Interviewer: The starting design is a nanobody against a SulP family sulfate permease from Pseudomonadota, possibly just one domain of it.

Target: MISESAVAGFRKGGLSAERSEALALPHWNDEDWTQLFRFTTTRKIAAGDALIRRGEPDRTLYFVLQGGLEVITHSEDGLTMGRAALVGPGSALGELAFFDGGPRSASAWAVDDCQVAAMTPDLYSAFEHSAPSLARELLFALGRILAIRLRKSNKKFGV

Nanobody: QVQLVESGGGLVQAGGSLRLSCAASGRTDSIYIIGWFRQAPGKEREIVGAIYWSEGSAYYADSVRGRVTISRDYAQNTVYLQMNSLKPEDTAVYYCAAMLEIVPGRRRDEDIYNYWGQGTQVTVSS

How does it sit?

Designer: It has no reliably predicted binding position. Every structure and binding verdict here comes from computation, not experiment. Numbering runs sequentially along each chain, without an antibody scheme.

Interviewer: What does Arg108→Met do in the nanobody's CDR3?

Designer: With no settled pose, the arginine has no assignable partner. The variant underperforms in silico. It also fails to settle, so contacts offer no explanation.

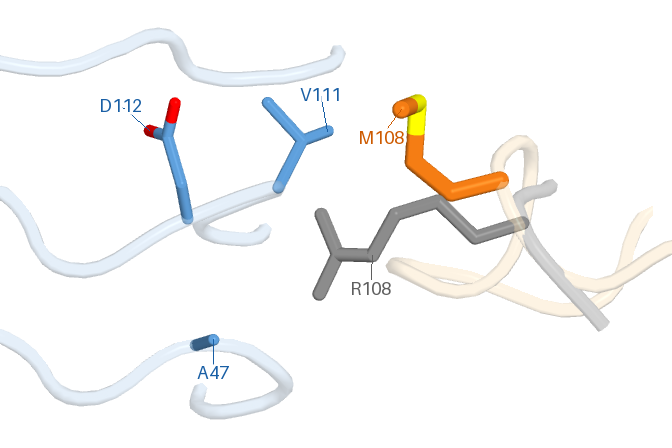
Arg108→Met near target Val111 and Asp112, with the old side chain gray, the new one orange and target residues blue. In every panel, a dashed line is a polar contact in that particular model; a bond that most other predictions lack is treated as absent in the text.

Interviewer: What about Ile33→Val + Ser54→Glu, in CDR1 and CDR2?

Designer: Neither original residue has a defined contact. The pair is expected to help and becomes the current lead. A pose emerges in which Glu54 grazes target Lys156 and Val33 has no steady partner. Neither replacement can take individual credit.

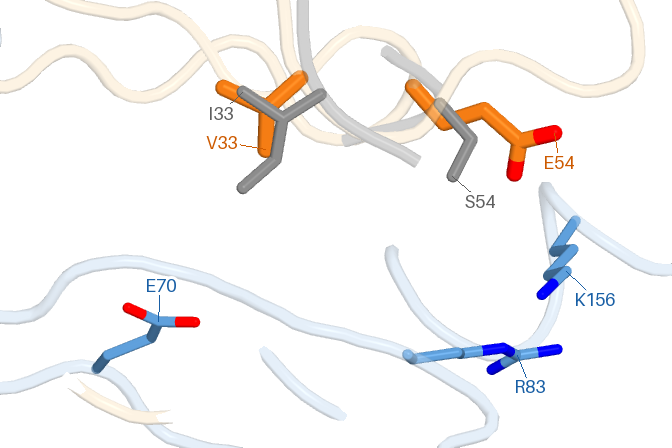
Ile33→Val + Ser54→Glu, with target Glu70, Arg83 and Lys156.

Interviewer: And Ile31→Thr in CDR1?

Designer: Ile31 makes no lasting target contact. The replacement is predicted to be beneficial, so it stays. Threonine makes none either, and binder Arg65 now approaches the like-charged target Arg19, so the contacts don't explain the gain.

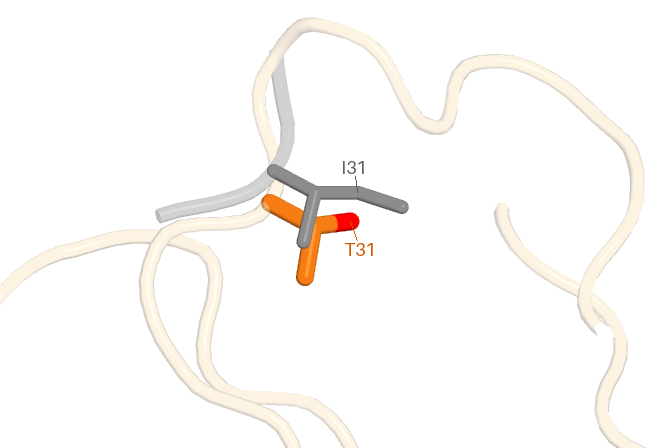
Ile31→Thr, with no target residue close enough to draw.

Interviewer: How does Tyr52→Trp + Gly105→Ala fare?

Designer: Tyr52, in CDR2, hydrogen-bonds to target Glu70 and lies against it, Ala84, Ala85 and Leu86. Gly105, in CDR3, bonds to Glu70 through its backbone. This variant is expected to be a much weaker binder, and its pose becomes uncertain. Either larger residue could crowd the area around Glu70.

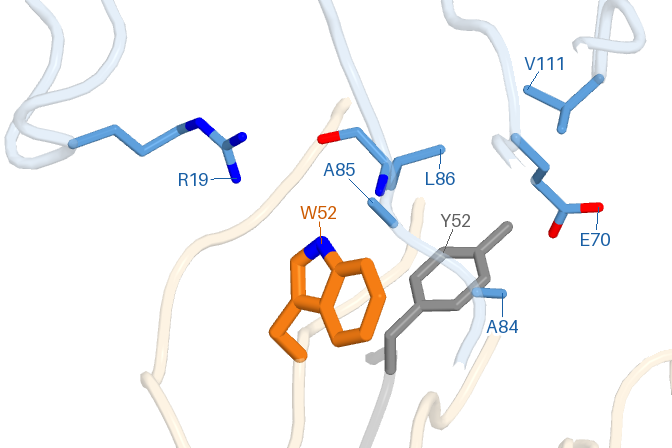
Tyr52→Trp beside target Glu70, Ala84, Ala85 and Leu86.

Interviewer: What happens with Pro104→Tyr?

Designer: This CDR3 proline nestles against target Ile72, Met81 and Trp109. Tyrosine is far inferior by the score, leaving no dependable pose. Its bulky ring may not fit that hydrophobic patch.

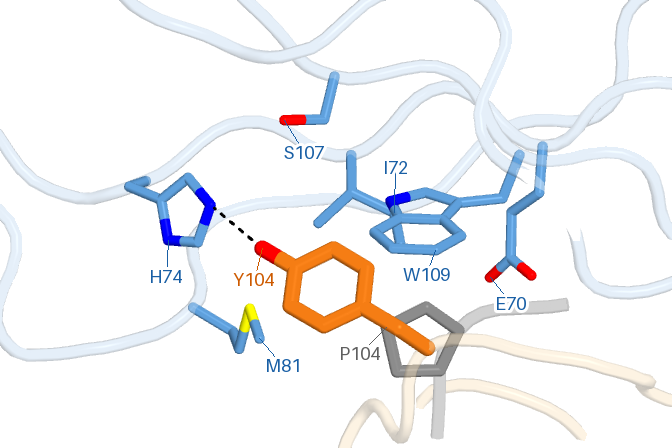
Pro104→Tyr among target Ile72, Met81 and Trp109.

Interviewer: And Pro104→Gly?

Designer: The same proline contacts are at stake. Glycine is expected to hurt badly, and again the pose is unresolved. With both larger and smaller residues failing, proline's compact shape and backbone rigidity probably matter.

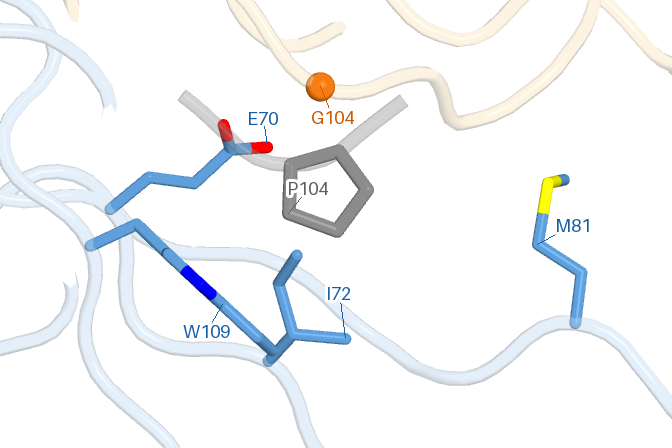
Pro104→Gly, with target Glu70, Ile72, Met81 and Trp109.

Interviewer: What of Glu110→Pro + Ile112→Val in CDR3?

Designer: Neither binder residue consistently touches the target. Together the replacements outperform the current lead in silico and are carried forward. The new residues also lack steady contacts, so any effect on loop shape is conjecture.

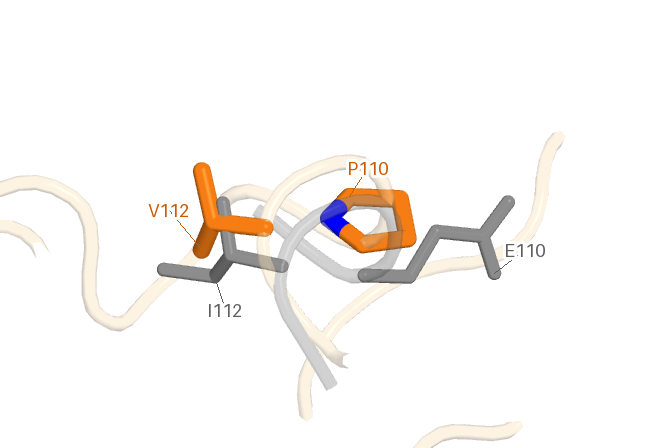
Glu110→Pro + Ile112→Val, with no target residue within drawing range.

Interviewer: How about Ser57→Tyr + Ile102→Tyr?

Designer: Ser57, in CDR2, hydrogen-bonds to the backbone of target Leu86, while Ile102, in CDR3, rests on target Glu70 and Met81. The combination is predicted to be strongly deleterious. No reliable pose remains, perhaps because one or both rings are too bulky.

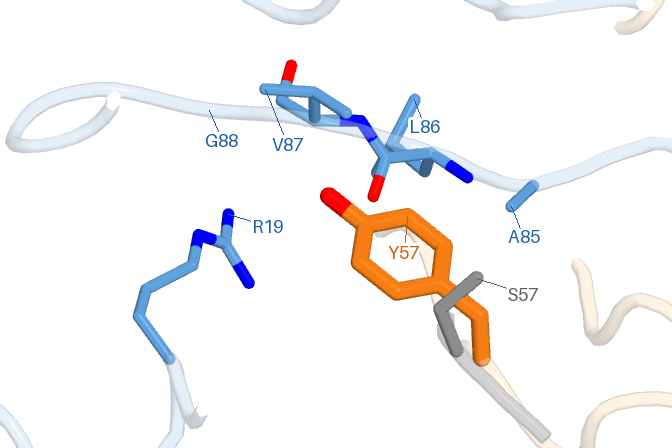
Ser57→Tyr near target Ala85, Leu86 and Val87, with the variant laid onto the earlier design's pose.

Interviewer: What does Arg107→Val do?

Designer: This CDR3 arginine forms a salt bridge with target Glu70 and touches target Val111. The variant is expected to be a stronger binder and becomes the current lead. Valine keeps the Val111 contact without the bridge. Binder Ser57 gains packing on target Leu86, while binder Tyr59 loses packing on target Asp112. Perhaps a short hydrophobic side chain fits well enough to outweigh the charge pair.

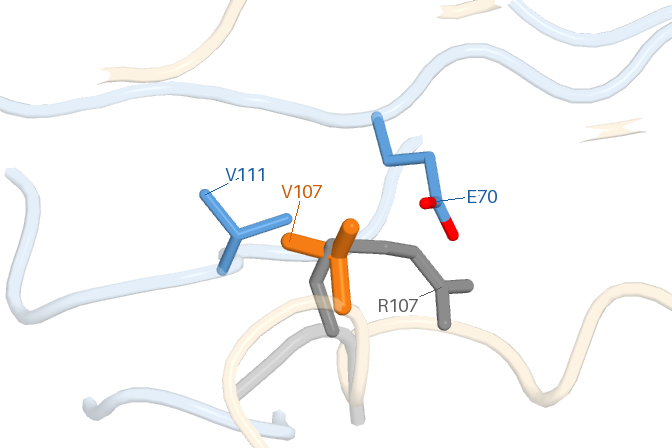
Arg107→Val, with target Glu70 and Val111.

Interviewer: And Tyr59→Val in CDR2?

Designer: Tyr59 covers target Leu86 and Val111 and hydrogen-bonds to Asp112. Valine is inferior by the score. It retains only Leu86, although binder Arg108 trades packing on Asp112 for a salt bridge. Tyrosine's reach and hydroxyl are probably what is missed.

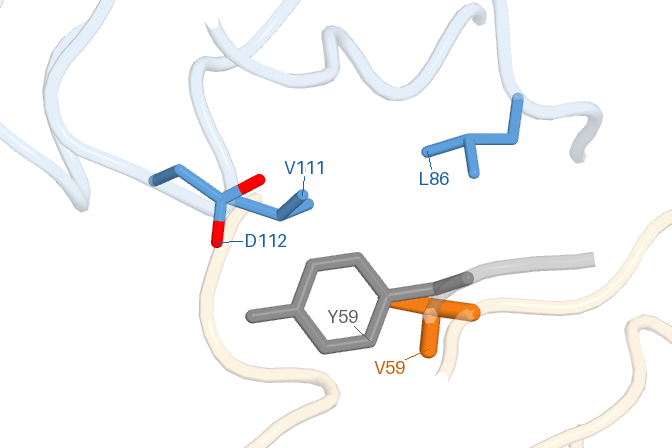
Tyr59→Val beside target Leu86, Val111 and Asp112.

Interviewer: What about Gly56→Phe + Tyr59→Val?

Designer: Gly56, in CDR2, has no steady partner, and Tyr59 has those same three. The pair is expected to hurt. Phe56 finds no stable contact, and Val59 again keeps only Leu86. New salt bridges, from binder Glu55 to target Arg83 and binder Arg108 to target Asp112, apparently cannot offset the lost contacts.

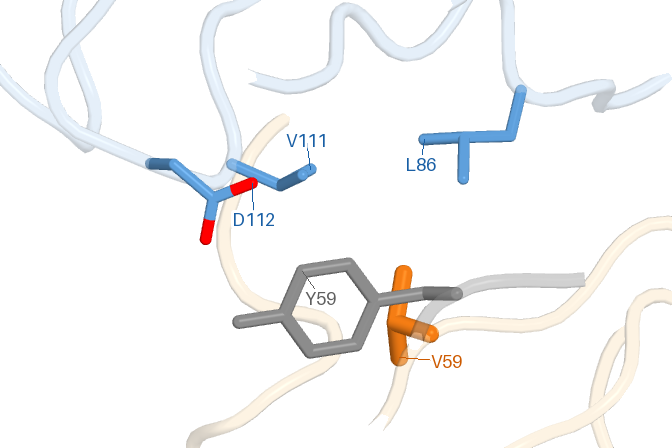
Tyr59→Val in the paired variant, with target Leu86, Val111 and Asp112.

Interviewer: How does Glu55→Gln + Tyr59→Lys turn out?

Designer: Glu55, in CDR2, lies against target Arg83, Ala85 and Lys152, forming a salt bridge with the lysine despite the target's nearby Glu21. Tyr59 spans Leu86, Val111 and Asp112. The variant underperforms severely in silico. Lys59 keeps the packing and pairs with Asp112, but Gln55 touches only Ala85. Binder Ser57 loses its backbone bond, and binder Tyr52 leaves both target alanines. Removing the negative charge may loosen CDR2, though its effect isn't isolated.

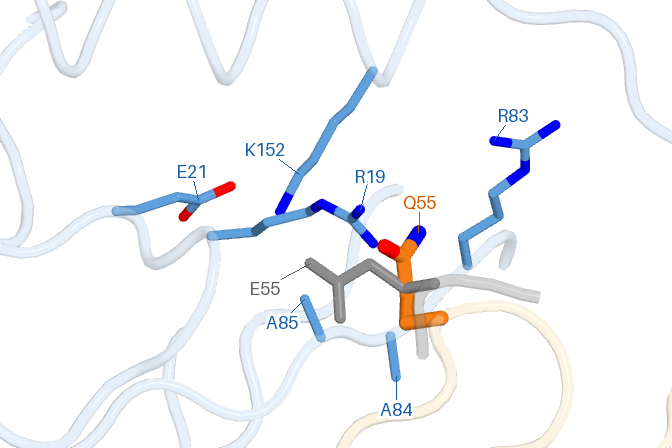
Glu55→Gln near target Glu21, Arg83, Ala85 and Lys152.

Interviewer: And Arg108→Lys?

Designer: Arg108 hydrogen-bonds to the backbone of target Val111 and leans on Asp112. The replacement is predicted to be neutral, so arginine stays. Lysine packs against Val111 and forms a salt bridge with Asp112, plausibly an even trade.

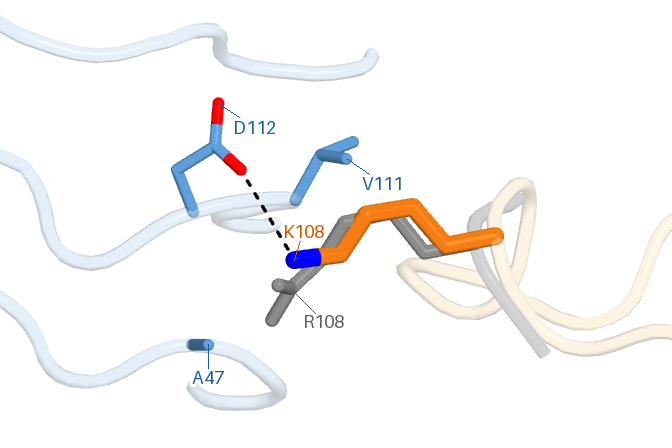
Arg108→Lys, with target Ala47, Val111 and Asp112.

Interviewer: What comes of Ile102→Gln + Pro104→Gly?

Designer: In the current lead, Ile102 contacts target Ile72 and Met81, and Pro104 contacts Ile72 and Trp109. A much weaker binder is expected. Gln102 touches target Ile72 and Ala84 and bonds to Gly82's backbone, but Gly104 only skims the surface, and binder Gly105 loses its bond to target Glu70. Losing proline hurts by itself, so it could account for this.

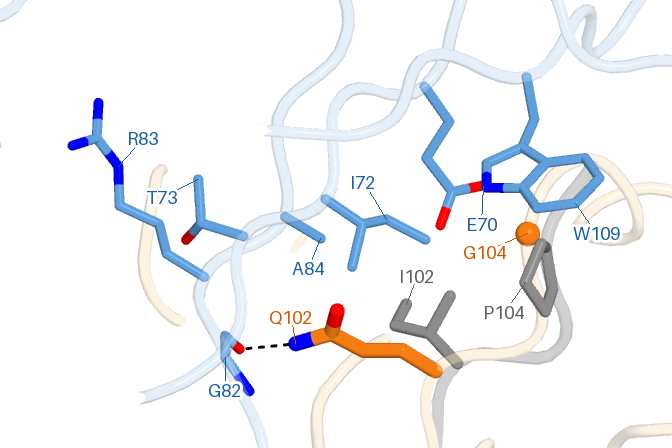
Ile102→Gln + Pro104→Gly, with target Glu70, Ile72, Gly82, Ala84 and Trp109.

Interviewer: What about Ser57→Asp + Gly105→Met?

Designer: Ser57 touches target Leu86 and bonds to its backbone, while Gly105's backbone bonds to target Glu70. These replacements are predicted to be highly deleterious. The pose is no longer trustworthy. Burying a charge or adding bulk could each disrupt those close approaches.

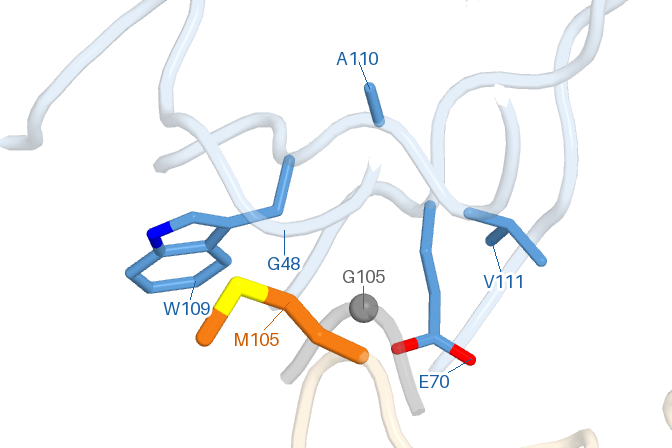
Gly105→Met near target Glu70, Trp109, Ala110 and Val111.

Interviewer: And Ser57→Tyr + Pro104→Gly?

Designer: Serine holds target Leu86, and proline sits on target Ile72 and Trp109. The variant underperforms in silico. The pose shifts, with Tyr57 touching target Leu15, Gly68, Leu86 and Val111 and hydrogen-bonding to Asp112 and Gly68's backbone. Gly104 makes only glancing contact. The tyrosine's new partners may partly compensate for losing proline.

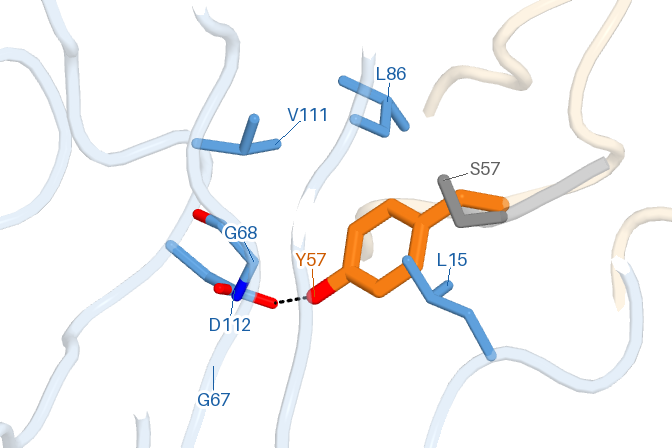
Ser57→Tyr with target Leu15, Gly68, Leu86, Val111 and Asp112, the old binder laid onto the new pose.

Interviewer: How does Tyr52→Glu + Tyr59→Leu fare?

Designer: Tyr52 bonds to target Glu70 and covers Ala84 through Leu86, while Tyr59 spans Leu86, Val111 and Asp112. The pair is far inferior by the score. The nanobody moves, leaving Glu52 touching only target Leu86, and Leu59 against Gly68, Leu86 and Val87. Both tyrosines' hydrogen bonds are gone, and Glu70 may repel the new glutamate.

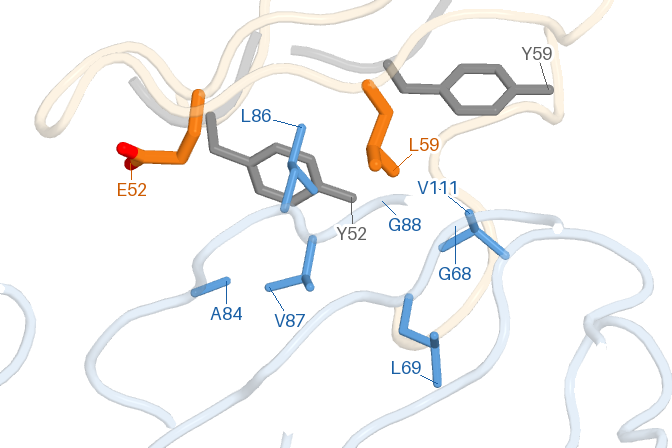
Tyr52→Glu + Tyr59→Leu, with target Gly68, Ala84, Leu86 and Val87.

Interviewer: Which design is best overall?

Designer: The one carrying Ile31→Thr + Ile33→Val + Ser54→Glu + Arg107→Val + Glu110→Pro + Ile112→Val. It is expected to be a far stronger binder than the start, with a confidently predicted interface.

Final sequence: QVQLVESGGGLVQAGGSLRLSCAASGRTDSTYVIGWFRQAPGKEREIVGAIYWEEGSAYYADSVRGRVTISRDYAQNTVYLQMNSLKPEDTAVYYCAAMLEIVPGRVRDPDVYNYWGQGTQVTVSS

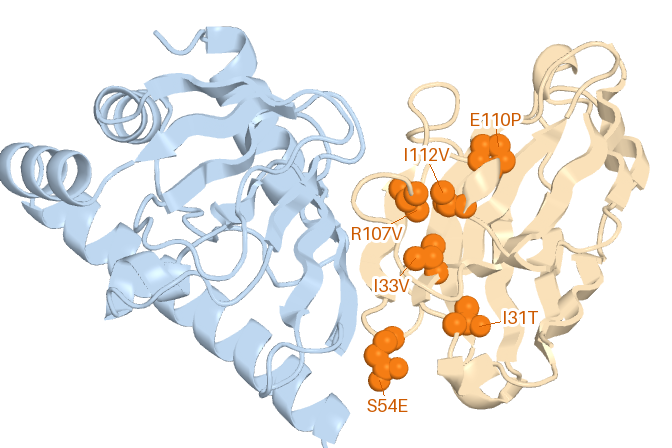
The final complex, with the target pale blue, the binder pale orange and side chains differing from the start as orange spheres.

Interviewer: What does this target want from a binder?

Designer: The predictions favor CDR2 and CDR3 covering hydrophobic strand residues, with hydrogen bonds to target Glu70 and Asp112. In CDR2, they favor tyrosines at 52 and 59, a small serine at 57 against target Leu86's backbone, and glutamate at 55 facing target Lys152. In CDR3, they favor isoleucine at 102 and proline at 104 on the target's Ile72, Met81 and Trp109 patch, glycine at 105, valine at 107 against target Val111, and arginine or lysine at 108 beside target Asp112.

The evidence for positions 52, 55, 57, 102 and 105 comes only from contacts and paired replacements. The clearest things to avoid are swapping Pro104 for something bulky or flexible and shortening Tyr59 to valine. An extra salt bridge is no guarantee of better predicted binding, especially when packing is lost.